The target is a nuclear transport factor 2 family protein from Streptomyces.

Target sequence: MLLSGTALGFPSESKTAGVGVVPAATGAPSAPSPSPDTEGAAQTPEEQRNSAAVREAFQRWEGGGSFYDILTDDAVWTITGSSPIAGTYTSRQQFLDEAIEPLSERLSVFVKPTVRGLWVDGDTVFAQWDGHGVAKDGQPYDNTYSWILHMKDGRVTSAVAFFESSVVTDLWERVPGSN

Starting nanobody, numbered sequentially along the chain: EVQLQASGGGLVQAGGSLRLSCAASGRTGSIYAMAWFRQAPGKEREFVTAISWSGRSTSYTDSVKGRFTISRDNAKNTVYLEMNSLKPEDTAVYYCATKDSFGPLDDSLLDEANYWGQGTQVTVSS

A model of the two together, with the target as the first chain:
Amino acid sequence: MLLSGTALGFPSESKTAGVGVVPAATGAPSAPSPSPDTEGAAQTPEEQRNSAAVREAFQRWEGGGSFYDILTDDAVWTITGSSPIAGTYTSRQQFLDEAIEPLSERLSVFVKPTVRGLWVDGDTVFAQWDGHGVAKDGQPYDNTYSWILHMKDGRVTSAVAFFESSVVTDLWERVPGSN
Amino acid sequence: EVQLQASGGGLVQAGGSLRLSCAASGRTGSIYAMAWFRQAPGKEREFVTAISWSGRSTSYTDSVKGRFTISRDNAKNTVYLEMNSLKPEDTAVYYCATKDSFGPLDDSLLDEANYWGQGTQVTVSS
Repeated sequence: MLLSGTALGFPSESKTAGVGVVPAATGAPSAPSPSPDTEGAAQTPEEQRNSAAVREAFQRWEGGGSFYDILTDDAVWTITGSSPIAGTYTSRQQFLDEAIEPLSERLSVFVKPTVRGLWVDGDTVFAQWDGHGVAKDGQPYDNTYSWILHMKDGRVTSAVAFFESSVVTDLWERVPGSN
Repeated sequence: EVQLQASGGGLVQAGGSLRLSCAASGRTGSIYAMAWFRQAPGKEREFVTAISWSGRSTSYTDSVKGRFTISRDNAKNTVYLEMNSLKPEDTAVYYCATKDSFGPLDDSLLDEANYWGQGTQVTVSS
């Protein structure tokens, strides 16, 4: 499911009093949320900790470590869309074994991230990043990602991941896995 | 943060068998793969075999295919190397290593490994 602009939709007509002339949707929704990751907006100490933890996890990945150390053992990871790895994984280990390793098996160079943006709102971190790798058939693997990460105590307890499903599906069709 | 303990080396006659173990402790949840390398006197450390943490993927250097088998015991965070039909050229110190990042299970692990165990000596006499 793609993220959409939200919340200006309005509820039932039942509460308006005007007979015959009900104005267009009344009342603005709540004020826009502050920017999650900009120099122009103050973040709370919690938001600063959450964005720093996620930024550090990406830096670990870029330096040859694992992003996924930031996940709790029982973290729930949902991959949206229609790719062969779409679904909900109910532990870090299941996610690594059933989603990430099958992807890795098809690549001769595993995905390297380039972070395009990182935003935070309370305990939720949003990351937009591009991934580049090389498939075992020599063709590039290029995808774009949007992650919604829910934080607790500096760790990720759940996530929803969006990426271009057709890129992963094409990879599966071109490059067989081990089983 | 991860400690690796390799064991099981020894002296064996050509044609014989040994089983090596590499036990991982500490923060093992980040491990993607475990590998065995070996180093003979005066030679560079070379890749022998690797297994993904799930056990799904394995890889072997050509000189050991069909003779060596790597396996993993999930419950004990331990990887085993069954070495059969041993030859004098298998004589080396064997090292286990782990890698946190995803990627190919091949000799690139030499540069990409995050943690190394102490070696265990394997000596194969003629």

All structures and binding effects here are computed rather than measured, so they may be mistaken.

## Trial 1: S101Y

Q: What happens when the binder's Ser101, in CDR3, becomes a large aromatic tyrosine?

A: S101Y underperforms the starting design in silico. Neither version has a reliably predicted position on the target, so contacts cannot explain the difference. The starting design remains the baseline.

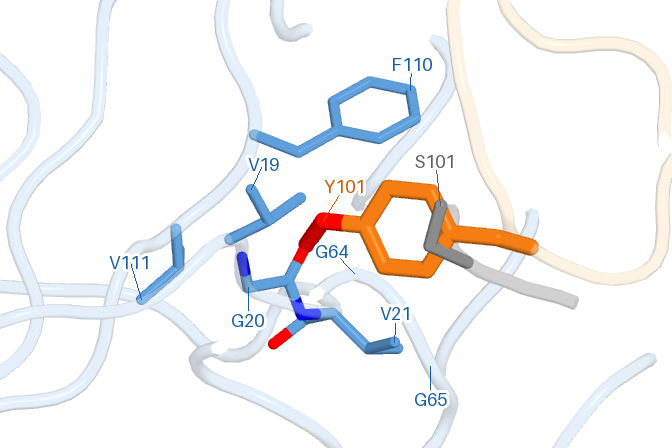
S101Y near the target's Gly64, Gly65 and Phe110, with the old side chain gray, the new one orange and target residues blue. Throughout, dashed lines are the polar contacts of just the one model drawn; only those that persist from model to model count as bonds in the text.

## Trial 2: F102L

Q: Can leucine stand in for Phe102 in the binder's CDR3?

A: The leucine version underperforms in silico. It keeps a greasy side chain and gives up the ring, but with both placements uncertain, no particular contact can be blamed. Phe102 stays.

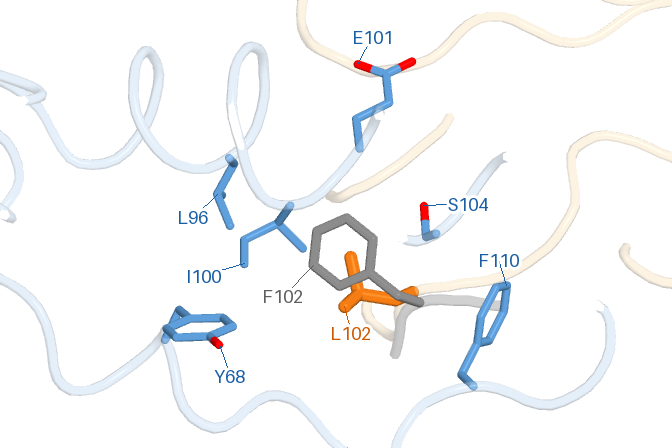
F102L with the target's Leu96, Ile100, Glu101 and Phe110.

## Trial 3: W53R

Q: How does arginine compare with Trp53 in the binder's CDR2?

A: W53R outperforms the baseline in silico. The tryptophan design has no dependable placement, while Arg53 rests against the target's Leu96 and forms a salt bridge with its Asp97. Arginine plausibly suits this helical patch because its hydrocarbon stem can cover a leucine while its positive tip meets the neighboring acid. This design becomes the baseline.

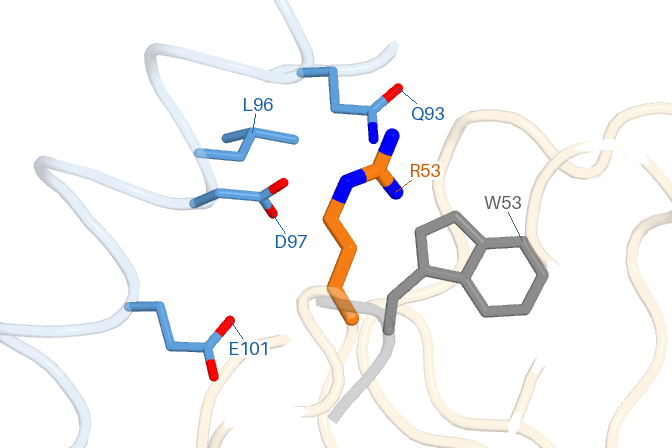
W53R beside the target's Gln93, Leu96, Asp97 and Glu101.

## Trial 4: L110V

Q: Does shortening the binder's Leu110, in CDR3, to valine matter?

A: In silico, L110V roughly matches the baseline. Neither side chain keeps in consistent touch with the target, which probably explains why this modest change makes so little difference. Leu110 is retained.

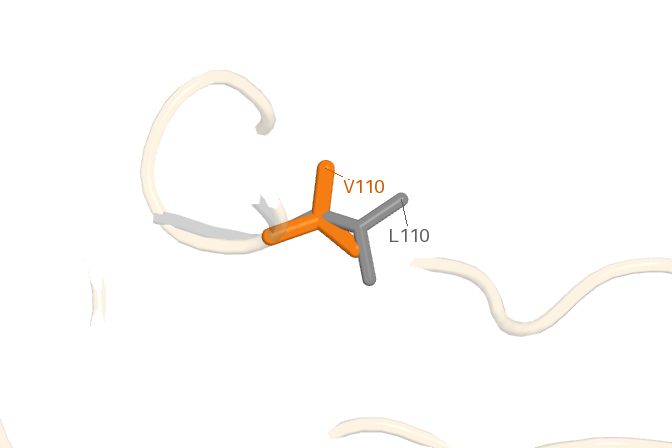
L110V, with no target residue close enough to draw.

## Trial 5: S30N

Q: What does asparagine do in place of Ser30 in the binder's CDR1?

A: It underperforms in silico. Ser30 hydrogen bonds to the target's Asp69. Asn30 keeps that bond, presses against the same residue and adds a hydrogen bond to the backbone of the target's Tyr68. A potentially repulsive approach between the binder's Asp100 and the target's Asp69 also disappears.

All of that looks helpful, so the contacts leave the result unexplained. Ser30 stays.

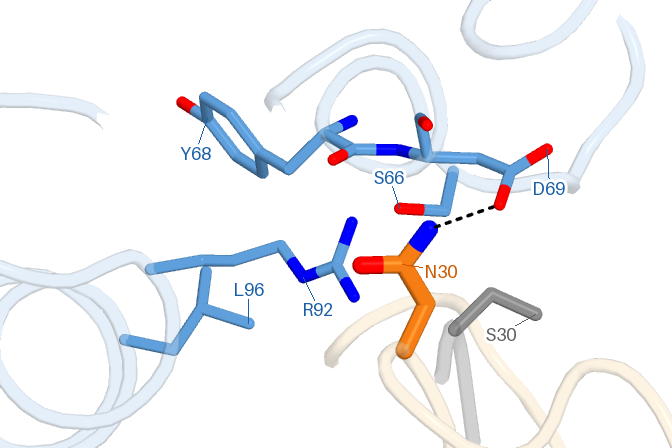
S30N near the target's Ser66, Tyr68 and Asp69.

## Trial 6: S54I

Q: How does the binder fare with isoleucine replacing Ser54 in CDR2?

A: S54I underperforms by a wide margin in silico. Ser54 nestles against the target's Asp97 and hydrogen bonds to its Glu101 through both side chain and backbone. With isoleucine, the binder can no longer be placed reliably. A branched, greasy group with no hydroxyl is probably a poor fit beside these acids, and the change is dropped.

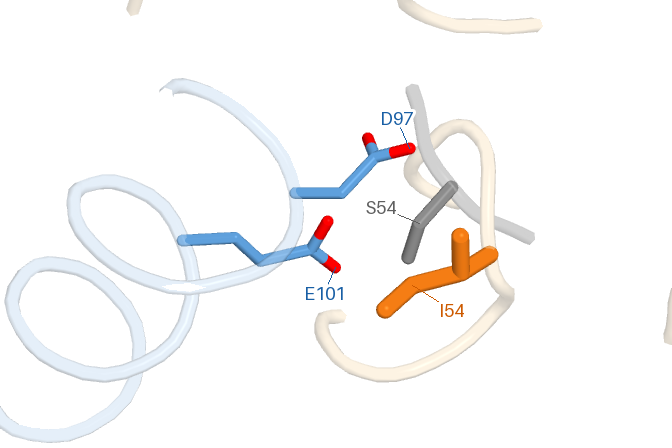
S54I next to the target's Asp97 and Glu101.

## Trial 7: R53H

Q: What if the binder's Arg53 becomes histidine?

A: The two perform about equally in silico. Histidine gives up arginine's contact with the target's Leu96 and the salt bridge to Asp97. In exchange, it hydrogen bonds to the target's Gln93 and Asp97 and leans on Gln93. This suggests that a polar partner for Asp97 matters more than a full positive charge. The baseline keeps Arg53.

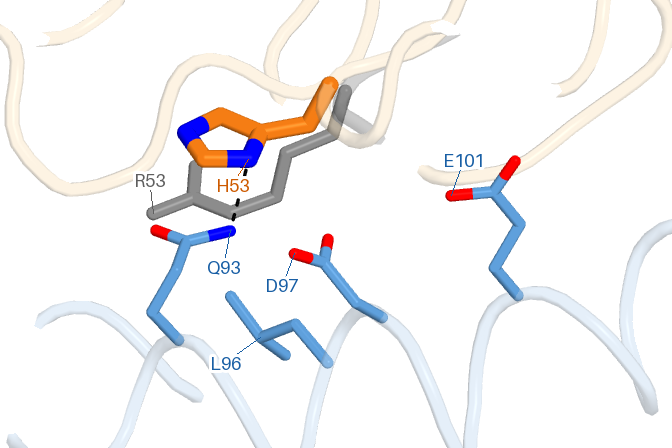
R53H among the target's Gln93, Leu96, Asp97 and Glu101.

## Trial 8: S54E

Q: Is glutamate a suitable replacement for the binder's Ser54?

A: In silico, S54E heavily underperforms the baseline. Serine's fit against the target's Asp97 and Glu101 gives way to an uncertain placement. Adding a negative charge beside those acids probably causes repulsion. Since uncharged isoleucine also does badly, the broader inference is that this spot needs a small hydrogen bond donor. Ser54 stays.

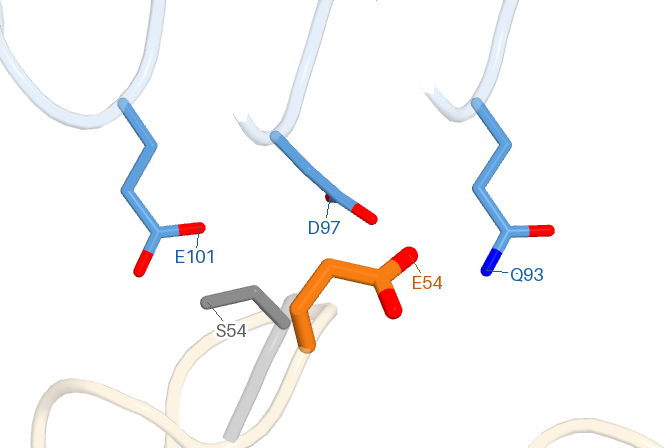
S54E laid onto the earlier design's pose, with the target's Gln93, Asp97 and Glu101.

## Trial 9: S101R

Q: What comes of putting a long, positive arginine at the binder's position 101?

A: S101R underperforms in silico. In the baseline, Ser101 hydrogen bonds to the backbone of the target's Gly64 and lies against its Gly65. The arginine version has no trustworthy placement. Glycines let a partner come right up to the backbone, and arginine, like tyrosine earlier, may be too bulky for such a close approach. The baseline is unchanged.

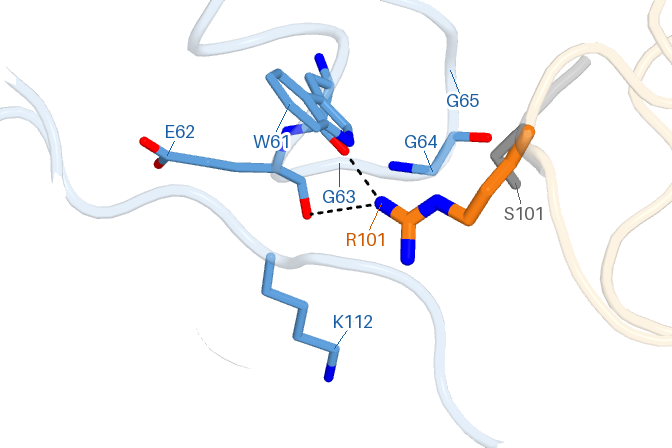
S101R near the target's Trp61, Gly64 and Gly65.

## Trial 10: P104T

Q: What is the effect of exchanging Pro104 for threonine in the binder's CDR3?

A: The threonine version underperforms in silico. Pro104 only grazes the target's Ser108, yet without it the predicted complex becomes uncertain. So faint a contact hardly explains the result. Proline restricts backbone motion, so it may instead help hold CDR3 in shape. Pro104 is kept.

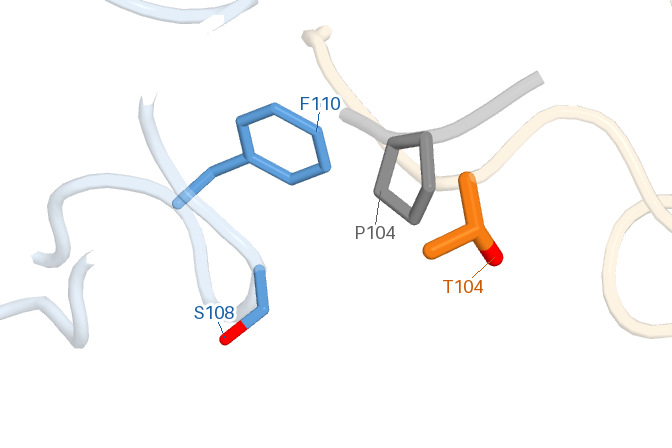
P104T with the target's Ser108 and Phe110.

## Trial 11: F102L

Q: How does F102L fare in a binder that now carries Arg53?

A: It underperforms sharply in silico. The binder's Phe102 sits among the target's Leu96, Ile100, Glu101, Ser104 and Phe110, a largely hydrophobic patch. With leucine, there is no longer a dependable placement. A broad, flat ring likely fills this space better than a smaller, branched group, which would also fit the earlier result for this change. Phe102 remains.

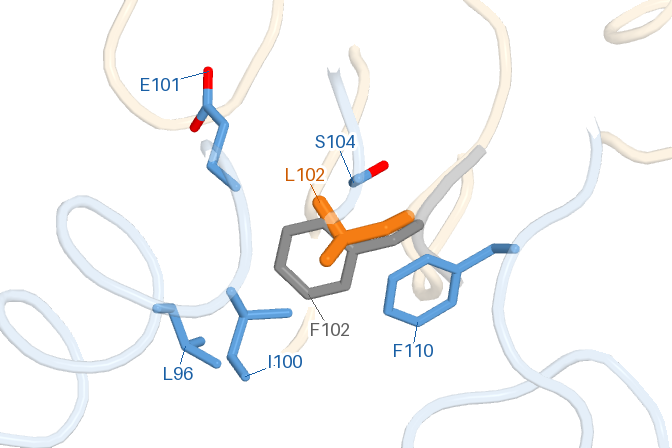
F102L laid onto the earlier design's pose, with the target's Leu96, Ile100, Glu101, Ser104 and Phe110.

## Trial 12: R56N

Q: What follows when Arg56 in the binder's CDR2 becomes asparagine?

A: R56N underperforms the baseline in silico, and the gap is large. Arg56 forms a salt bridge with the target's Glu105, while the asparagine design cannot be positioned reliably. Being shorter and neutral, asparagine probably lacks both the reach and the charge to serve this acidic stretch of helix. Arg56 stays.

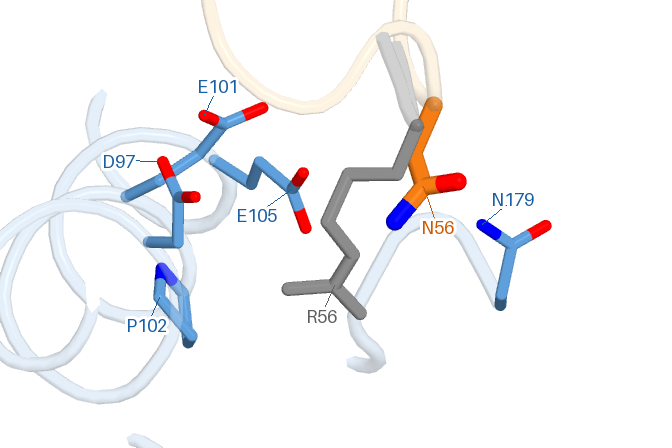
R56N with the target's Asp97, Glu101, Pro102 and Glu105.

## Trial 13: G29D

Q: What happens when Gly29 in the binder's CDR1 becomes aspartate?

A: G29D outperforms the baseline by a wide margin in silico. Glycine only brushes the target's Arg92, whereas Asp29 lies against it and forms a salt bridge, although it also comes near the target's negative Asp73.

Other contacts shift too. The binder's Tyr32 leaves the target's Glu101, settles against Ser66 and hydrogen bonds to Ser66 and Asp69. The binder's Asp100 also ends its close approach to the target's Asp69. The gain may come from the new charge pair, this rearrangement or both. G29D joins W53R in the baseline.

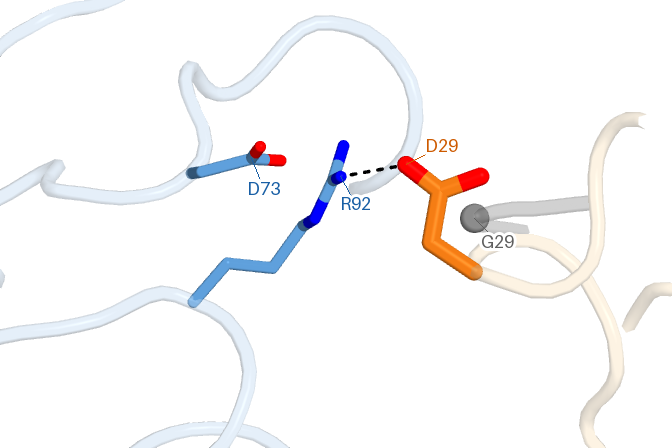
G29D with the target's Asp73 and Arg92.

## Trial 14: S101N

Q: How does asparagine compare with serine at the binder's position 101?

A: Asparagine outperforms it in silico. Ser101 hydrogen bonds to the target's Gly64 backbone and touches Gly65 and Ser66. Asn101 bonds to the Gly65 backbone instead, still touches Gly65 and Ser66, and also reaches the target's Phe110. It seems large enough to add contact, yet compact enough to fit where tyrosine and arginine may not.

The gain comes despite losing the salt bridge from the binder's Asp29 to the target's Arg92 and a hydrogen bond from the binder's Ser57 to the target's Ser178. S101N is carried forward.

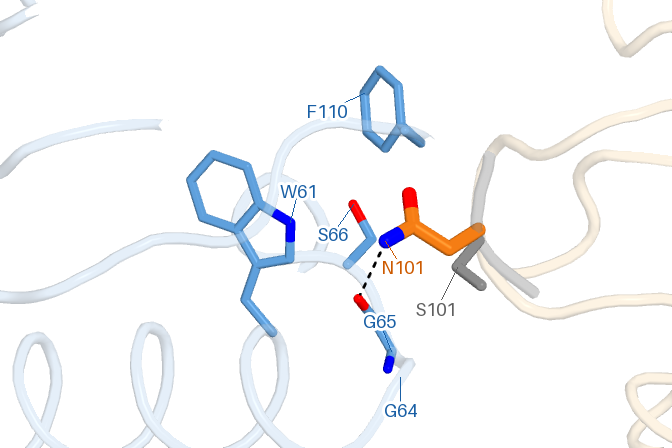
S101N beside the target's Gly64, Gly65, Ser66 and Phe110.

## Trial 15: N114D

Q: What does aspartate do in place of Asn114 in the binder's CDR3?

A: In silico, N114D underperforms substantially. Neither residue makes lasting contact with the target, so the effect is probably indirect. The binder's Tyr32 loses its contacts with the target's Ser66 and Asp69 and returns to Glu101, while the binder's Asp29 regains its salt bridge with the target's Arg92.

That bridge apparently cannot compensate, which suggests that the placement of Tyr32 matters more. Asn114 stays.

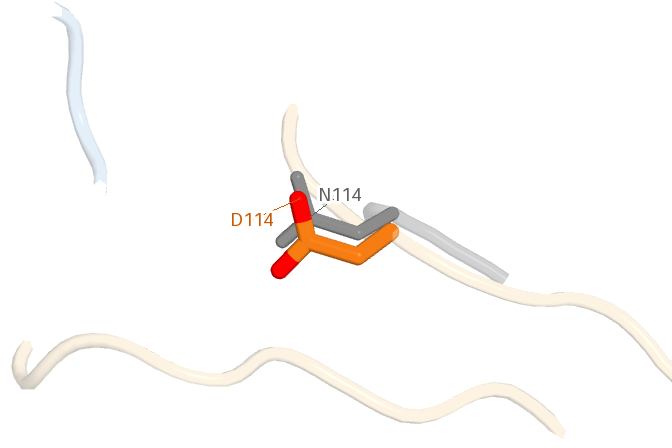
N114D, with no target residue close enough to draw.

## What the predictions favor

The best design combines G29D, W53R and S101N. It far outperforms the starting nanobody in silico, and its interface is predicted with confidence.

Final sequence: EVQLQASGGGLVQAGGSLRLSCAASGRTDSIYAMAWFRQAPGKEREFVTAISRSGRSTSYTDSVKGRFTISRDNAKNTVYLEMNSLKPEDTAVYYCATKDNFGPLDDSLLDEANYWGQGTQVTVSS

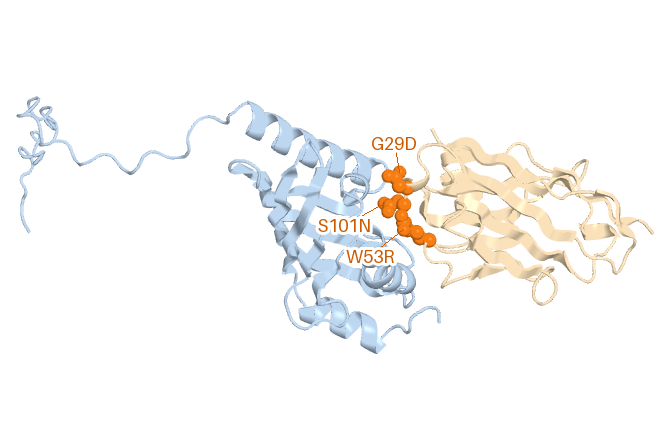
The whole final complex, with the target pale blue, the binder pale orange and side chains that differ from the start as orange spheres.

Against the target's acidic Asp97, Glu101 and Glu105, the predictions favor hydrogen bond donors and positive charge in CDR2. The binder's position 53 takes arginine or histidine, position 54 prefers a small serine, and position 56 prefers arginine, which in the final model forms salt bridges with the target's Glu101 and Glu105. The binder's Ser52 and Ser57 add hydrogen bonds to these glutamates, though neither is tested.

In CDR3, the predictions favor an aromatic Phe102 against the target's Leu96, Ile100 and Phe110, and a compact, polar Asn101 against the target's glycine loop. In CDR1, they favor Asp29 near the target's Arg92, although the final model shows a backbone hydrogen bond there rather than a salt bridge. The binder's Tyr32 appears best placed against the target's Ser66 and Asp69.

The changes to avoid in the binder, by these predictions, are larger greasy or acidic groups at 54, bulky residues at 101, leucine at 102, and asparagine at 30 or 56. Pro104 and Asn114 are also best retained, even though they make little or no contact with the target.